Researcher: The target is a thioredoxin-like fold domain-containing protein from unclassified Desulfobulbaceae.

Target sequence: MKIQILCKQCEKCEIFARNVMAAADEIGFEYELLRIFDRHRISLFGAMGGPVLVVNDEVRSVGRVLSPDQLQKLFKFILRAAQ

Starting nanobody, numbered sequentially along the chain: QVQLVESGGGLVQAGGSLRLSCAASGRTSSAQSMGWFRQAPGKEREFVAAIRRIDGRTYYADSVKGRFTISRDNAKNTVYLQMNSLKPEDTAVYYCAASERASTRFTEERFSYWGQGTQVTVSS

Modelled complex:
């Protein structure tokens, strides 16, 4: 699973990145996670400093710091839909 | 833009211990994973151990589990590999490596930054 987090360098974005990895690790699927700090790419989503979650080139969340539980539900949904 | 310098290699008897160090410099905040690979003569470079920056989670190759410990000193931007109960089969050039990605797979092509290597020789 290819995971990208687009967000500026800040505390909220650090928390979000930790939550994403905690959720993925709890489920136990293989992933590769890249954090992207490019302001131009972030602004395309209207998320001025809020996190954008992209999974397998599809946007899954904009402007929200999702909890590990919310992220687990999202990843489980994505994994079922890929089958 | 991450430079890595290894140290601590040398000659040691079987059953002995060594501690490798890897000092990182440059844009060290971009290194989401740091770790160690090794290459014995005539063999492909293989994964040894890695540590994840954001939470300190560690990963080990099966061949070194229980004998090697990876750790990080965030204040010094330095990663350590404590190697205990060394065997002749551990003889190799040990390379420090870093990746901009946090991955669950630790293959050579997933790491973008490499040190020059340090020789570890384990005599019987």
């Amino acid at each position: 699973m290819k995971i990208q987090i687009l967000c500026k360098q800040c505390e909220k974005c650090e928390i979000f990145a930790r939550n994403v990895m905690a959720a993925a690790d709890e489920i136990g699927f293989e992933y590769e996670l890249l954090r992207i700090f490019d302001r131009h790419r972030i602004s395309l989503f209207g998320a001025m400093g809020g996190p954008v979650l992209v999974v397998n080139d599809e946007v899954r969340s904009v402007g929200r710091v999702l909890s590990p539980d919310q992220l687990q539900k999202l990843f489980k949904f994505i994994l079922r839909a890929a089958q | 833009q991450v430079q890595l310098v290894e140290s601590g290699g040398g000659l040691v008897q079987a059953g002995g211990s060594l501690r490798l160090s890897c000092a990182a410099s440059g844009r060290t905040s971009s290194a989401q994973s740091m770790g160690w690979f090794r290459q014995a003569p005539g063999k492909e470079r293989e994964f040894v151990a890695a540590i994840r920056r954001i939470d300190g989670r560690t990963y080990y190759a099966d061949s070194v589990k229980g004998r090697f410990t990876i750790s990080r000193d965030n204040a010094k931007n330095t990663v350590y590999l404590q190697m205990n109960s060394l065997k002749p089969e551990d003889t190799a050039v040990y390379y420090c490596a870093a990746s901009e990605r946090a991955s669950t797979r630790f293959t050579e092509e997933r790491f973008s930054y490499w040190g020059q290597g340090t020789q570890v020789t384990v005599s019987s």

Modeller: All structures and outcomes here are computed predictions, with nothing measured in an assay.

Researcher: How would R52->Q in CDR2 with E100->I in CDR3 change the binder's engagement with the target?

Modeller: Predicted engagement is far weaker than in the baseline, our best design so far. Binder R52 packs on target M21, forms a salt bridge with D25 and hydrogen-bonds to Y31, while binder E100 only grazes L33 and L34. The mutant has no reliable pose. Losing arginine's charge is a plausible cause, but the mutations aren't separated.

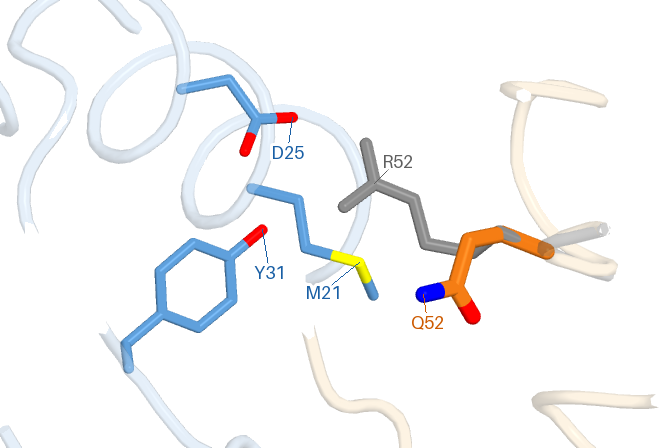
R52->Q laid onto the baseline's pose near target M21, D25 and Y31, with the old side chain gray, the new one orange and target residues blue. Dashes in these pictures mark polar contacts in a single prediction; some don't hold up in repeat predictions, and the text doesn't count them.

Researcher: Claim: I54->W in CDR2 with T104->S in CDR3 makes a better binder than the baseline. Agree or disagree?

Modeller: Disagree; predicted binding is far worse. Binder I54 rests on the target's helix at E14, A17, R18 and M21. Binder T104 packs on E30 and Y31 and hydrogen-bonds to Y31's backbone. The mutant can't be placed with confidence. Tryptophan may be too bulky, and serine lacks threonine's methyl group, so either could contribute.

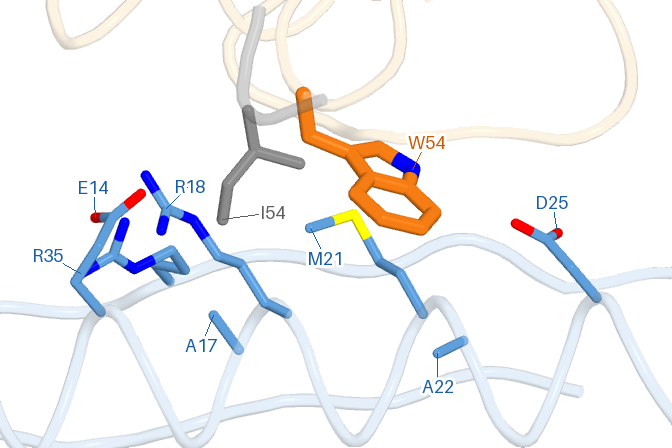
I54->W beside target E14, A17, R18, M21, A22, D25 and R35.

Researcher: Is my colleague right that E100->F with A102->I, both in CDR3, binds more poorly than the baseline?

Modeller: Yes, the prediction is worse. Binder A102 touches target M21 and makes a backbone hydrogen bond with L33, on a strand, while E100 hardly reaches the target. Larger hydrophobic side chains might crowd that close approach, but the mutant's pose is too uncertain to tell.

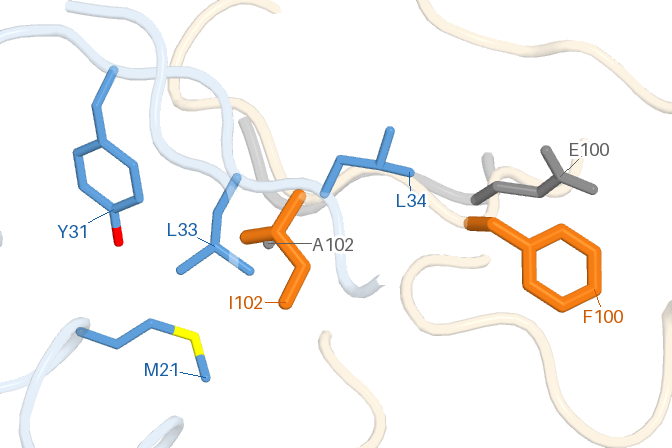
A102->I and E100->F near target M21, Y31, L33 and L34.

Researcher: What's the binding outcome of R101->H with S103->A in CDR3?

Modeller: A predicted reduction. Binder R101 lies against target E32 and L34 and forms a salt bridge with E32, whereas S103 only brushes Y31 and E32. No dependable pose emerges. Histidine is shorter and mostly neutral, so it probably replaces arginine poorly, though the serine mutation could also matter.

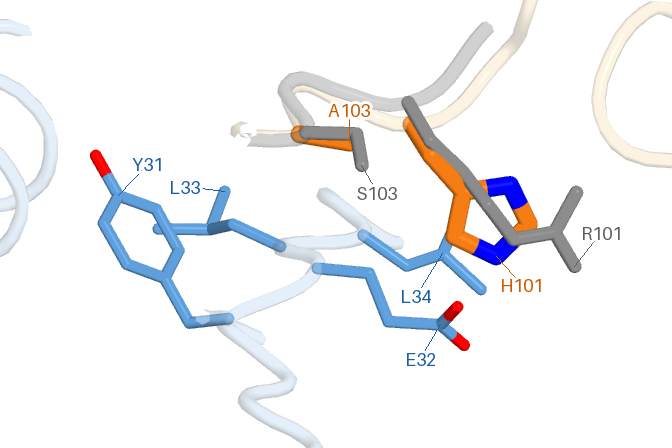
R101->H and S103->A near target Y31, E32, L33 and L34.

Researcher: Characterise the binding outcome of I54->L alone.

Modeller: Predicted binding is greatly improved, and this mutant becomes the baseline. Where isoleucine touches target E14, A17, R18 and M21, leucine packs on just E14 and M21. Binder D55 now also packs on M21, and T104 loses its contact with target E30. Leucine has the same size but branches farther from the backbone, which may suit the helix, although the contacts don't explain so large a gain.

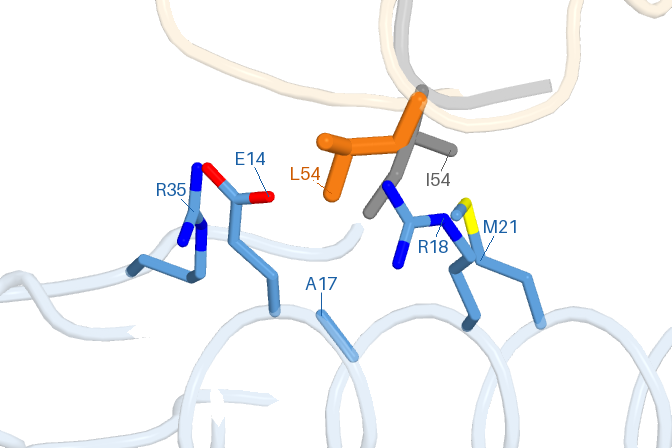
I54->L beside target E14, A17, R18, M21 and R35.

Researcher: Does R57->Y in CDR2 make the association less stable?

Modeller: Yes, the modelled association is far less stable. Binder R57 packs against target D25 and forms a salt bridge with it; tyrosine scarcely reaches D25. This single mutation suggests that the aspartate needs a positive partner here, perhaps especially because the binder's own D55 is close by.

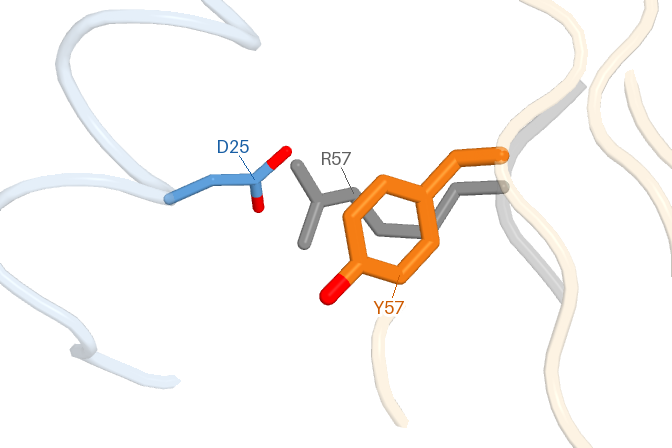
R57->Y beside target D25.

Researcher: How would R52->D with T104->P change engagement?

Modeller: It is predicted to weaken greatly, with no trustworthy pose. Aspartate puts a negative charge where binder R52 pairs with target D25. Proline lacks both the backbone NH and the hydroxyl that threonine can offer to target Y31. Either could be damaging, and their effects can't be separated.

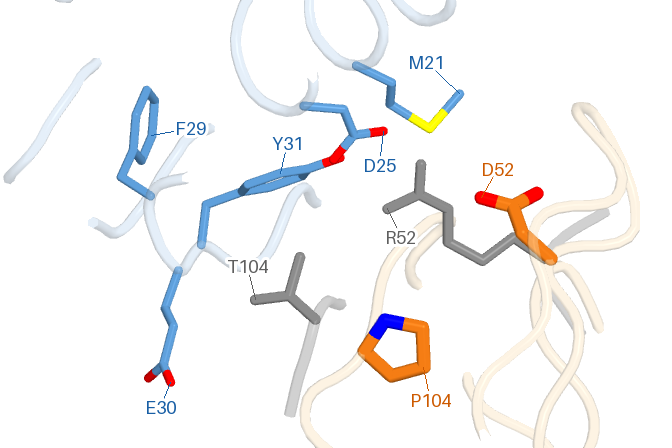
T104->P and R52->D laid onto the baseline's pose near target M21, D25, F29, E30 and Y31.

Researcher: Claim: E100->V with A102->R binds better than the baseline. Agree or disagree?

Modeller: Disagree; it is expected to bind far worse, and its placement is uncertain. Binder A102 makes the backbone bond to target L33, where a long, charged arginine may not fit. E100 has little contact to lose, but every mutant at that position so far has scored lower, so I can't dismiss the valine.

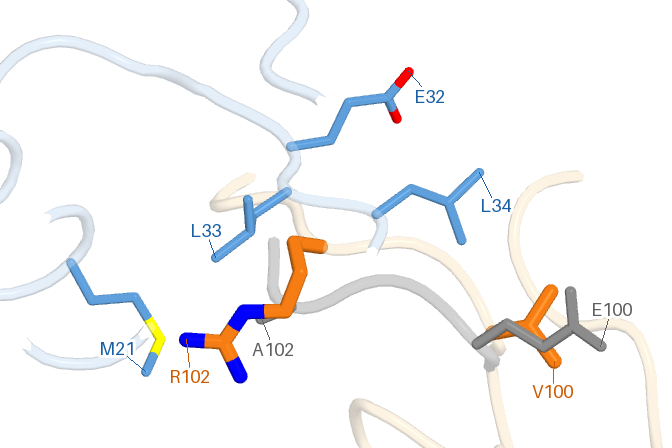
A102->R and E100->V laid onto the baseline's pose near target M21, E32, L33 and L34.

Researcher: My colleague thinks L54->W alone binds more poorly than the baseline. Is that true?

Modeller: Yes, far more poorly in the prediction. Binder L54 packs on target E14 and M21, and with tryptophan no convincing pose remains. Tryptophan is therefore enough to cause a large loss without T104->S, probably because its broad, rigid rings fit badly against the helix.

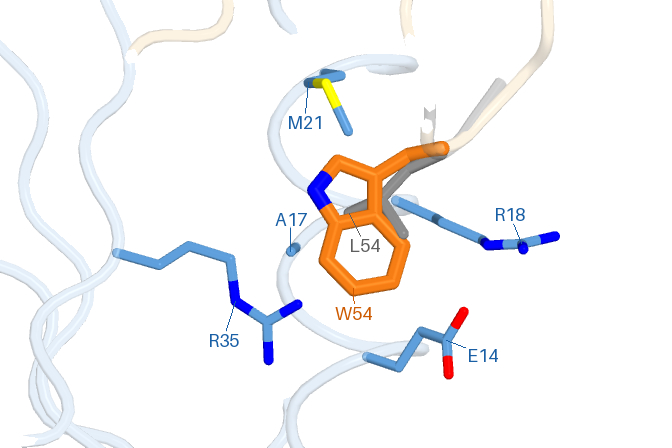
L54->W beside target E14, A17, R18, M21 and R35.

Researcher: What's the binding outcome of R52->K?

Modeller: A reduction in predicted binding. Lysine keeps the packing on target M21 and the hydrogen bond to Y31, but loses the salt bridge with D25. Positive charge alone seems insufficient: arginine's longer side chain and forked tip may be what lets it reach D25 and Y31 together.

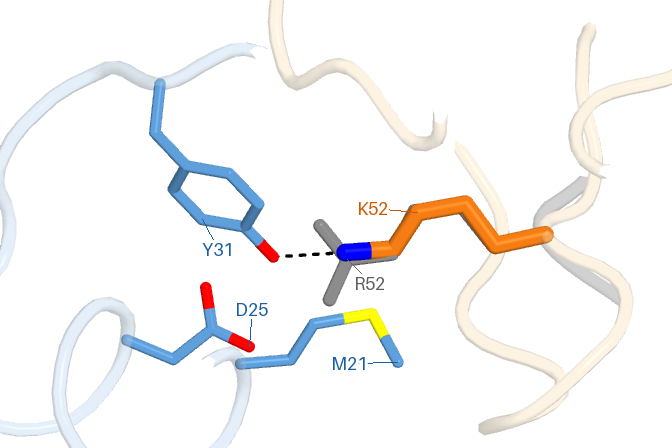
R52->K beside target M21, D25 and Y31.

Researcher: Characterise the binding outcome of L54->V with R110->L in CDR3.

Modeller: Predicted binding is essentially unchanged, so the baseline stays. Valine packs on target A17, R18 and M21 in place of leucine's E14 and M21. At binder position 110, a salt bridge with target E32 gives way to packing. Binder T104 regains target E30, and D55 leaves M21. The R110 bridge looks dispensable in this combination, though the mutations could offset each other.

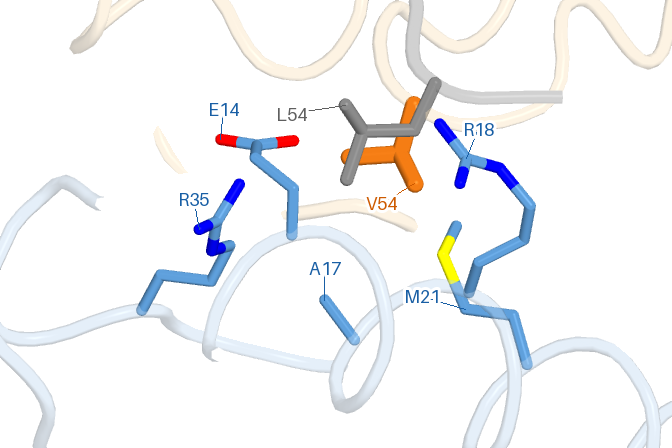
L54->V beside target E14, A17, R18, M21 and R35.

Researcher: Does R105->I in CDR3 make the association less stable?

Modeller: No, computed stability is about the same, and the baseline keeps arginine. In this baseline, binder R105 packs on target E30 without a salt bridge, and isoleucine does likewise. Binder S103 also gains a hydrogen bond to the backbone of target Y31. A positive charge doesn't appear necessary here.

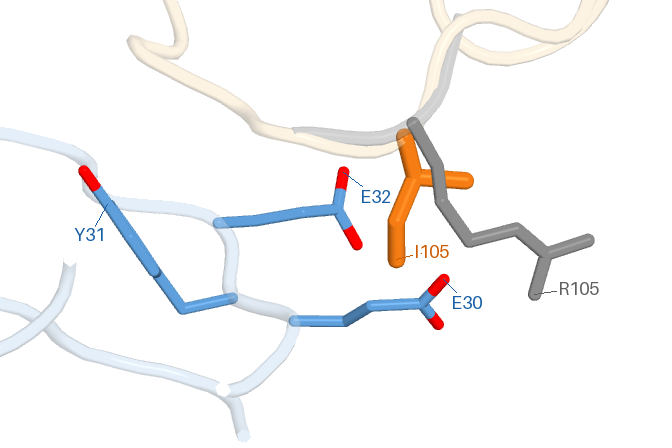
R105->I near target E30, Y31 and E32.

Researcher: How would L54->A with A102->I change engagement?

Modeller: The predicted engagement is much weaker. Alanine at binder position 54 keeps target M21 but loses E14, and D55 comes off M21. I102 retains the backbone bond to target L33 and adds packing on M21 and L33. Binder T104 and R110 also gain packing, on target E30 and E32 respectively, so added contacts don't guarantee a better design. Alanine may be too small or isoleucine too large; neither is isolated.

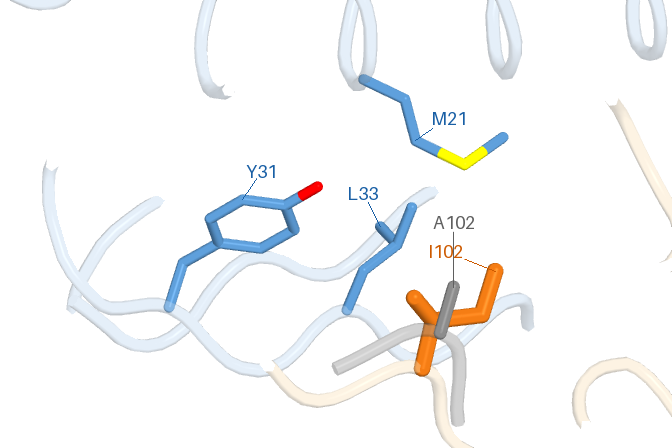
A102->I near target M21, Y31 and L33.

Researcher: Claim: R105->D gives a better binder than the baseline. Agree or disagree?

Modeller: Disagree; the prediction is far worse. Binder R105 rests on target E30, while aspartate makes no lasting target contact. Binder L54 picks up target R35, which doesn't compensate. Since neutral isoleucine is tolerated, the likely problem is a short, negative side chain that loses the packing and repels E30.

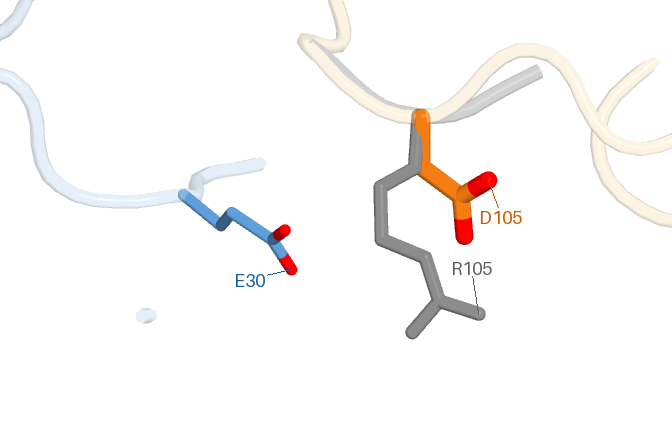
R105->D near target E30.

Researcher: Is my colleague right that L54->Y with R110->K binds more poorly than the baseline?

Modeller: Yes, predicted binding drops sharply. Tyrosine spreads beyond leucine's contacts to cover target E14, A17, R18 and M21, and hydrogen-bonds to R35, while binder D55 loses M21. K110 preserves arginine's salt bridge with target E32. The contacts don't explain the drop. Given the tryptophan result, I suspect the aromatic ring, but lysine changes alongside it.

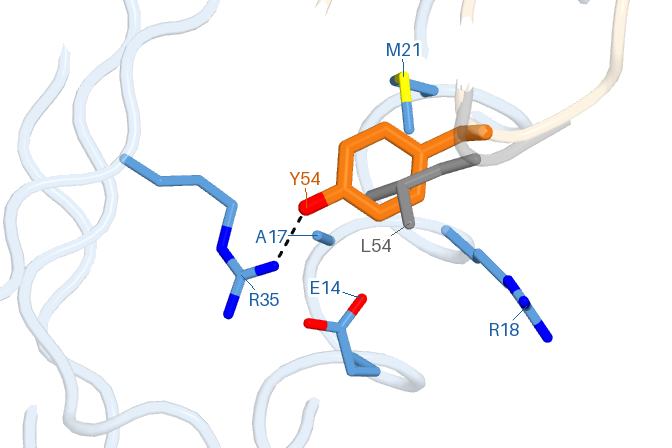
L54->Y beside target E14, A17, R18, M21 and R35.

Researcher: What's the binding outcome of Q32->E in the binder's CDR1, with R110->K?

Modeller: A predicted improvement, and both mutations enter the baseline. Binder Q32 only skims target R35, whereas glutamate, similar in shape but negative, forms a salt bridge with it. K110 keeps the bridge to the target's E32 and adds packing there. Binder R53 also gains a salt bridge with target E14. Better charge pairing is a reasonable explanation, though neither mutation can take sole credit. Lysine's presence here also points to tyrosine as the problem in the previous mutant.

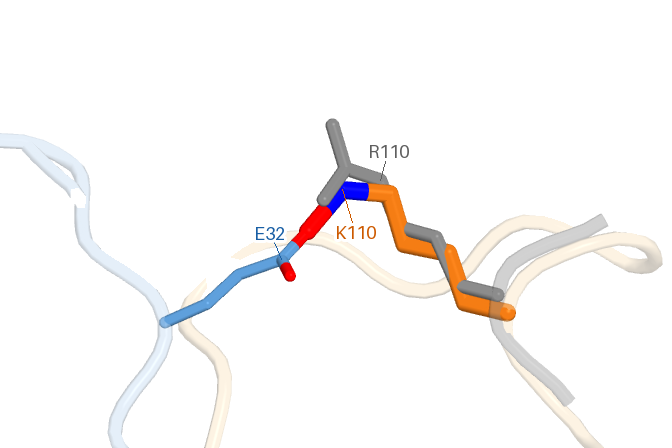
R110->K beside target E32.

Researcher: Characterise the binding outcome of T104->Y.

Modeller: Predicted binding is severely impaired. Binder T104 packs on target Y31 and bonds to its backbone through both main chain and hydroxyl. Tyrosine keeps the main-chain bond and touches target D25, G28, F29, E30 and Y31, but the side-chain bond disappears. Binder K110 also loses its packing on target E32. A small, well-placed hydroxyl seems worth more here than broad coverage.

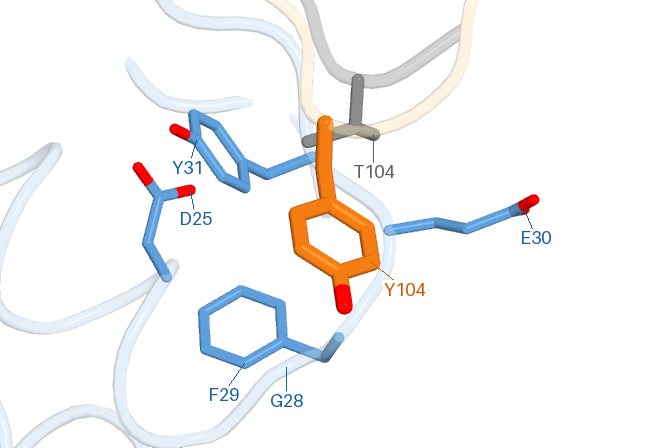
T104->Y near target D25, G28, F29, E30 and Y31.

Researcher: Does A102->P make the association less stable?

Modeller: Yes, it is predicted to be far less stable, with no well-defined pose. Binder A102 makes the backbone hydrogen bond to target L33. Proline has no backbone NH and restricts the chain's shape, so it probably disrupts the pairing of CDR3 with the target's strand.

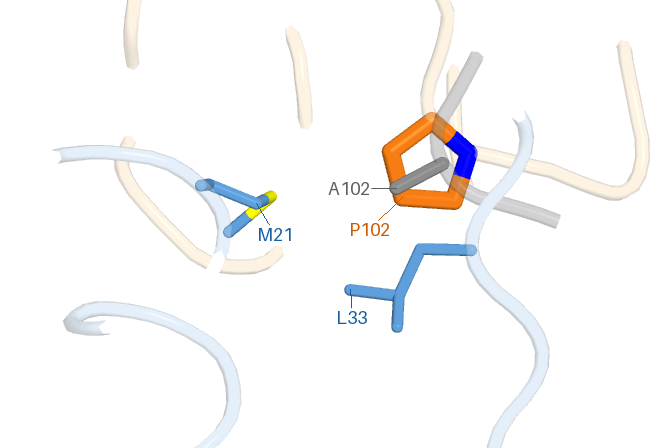
A102->P near target M21 and L33.

Researcher: Which design is best overall?

Modeller: The one carrying I54->L, Q32->E and R110->K. Its predicted binding is far better than the starting nanobody's, and its interface is modelled with confidence.

Final sequence: QVQLVESGGGLVQAGGSLRLSCAASGRTSSAESMGWFRQAPGKEREFVAAIRRLDGRTYYADSVKGRFTISRDNAKNTVYLQMNSLKPEDTAVYYCAASERASTRFTEEKFSYWGQGTQVTVSS

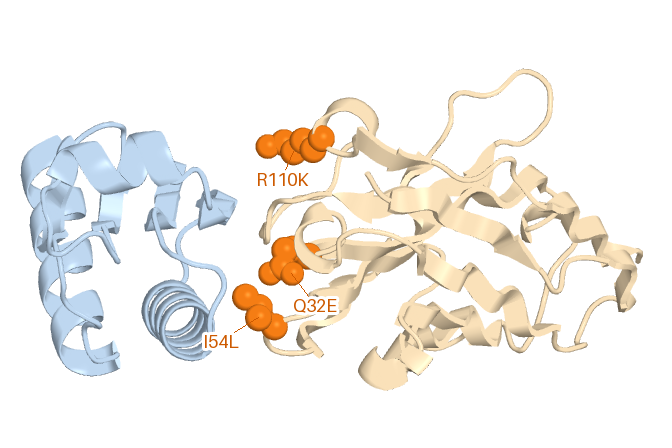
The whole final complex, with the target pale blue, the binder pale orange and side chains that differ from the start as orange spheres.

Researcher: What does this target want from a binder?

Modeller: The predictions favor CDR2 against the helix and CDR3 along the strand. On the helix, they favor arginines at binder positions 52 and 57 to pair with target D25, and a medium aliphatic side chain at 54 against M21. Leucine is the best supported choice there, with valine tolerated in one combination.

Along the strand, they favor binder A102 and T104, which hydrogen-bond to the backbone of target L33 and Y31. Around these, they favor complementary charges: binder R101 and K110 at target E32, binder E32 at target R35, and binder R53 at target E14. The evidence for these comes from paired mutations or contacts alone. Binder position 105 accepts arginine or isoleucine against target E30.

In the binder, the predictions argue against aromatics at 54, 57 and 104, lysine at 52, proline at 102 and aspartate at 105. Larger side chains at 102 and hydrophobic ones at 100 also fare badly, though only in pairs. Overall, they favor well-fitted side chains, intact backbone bonds and matched charges over simply touching more of the target.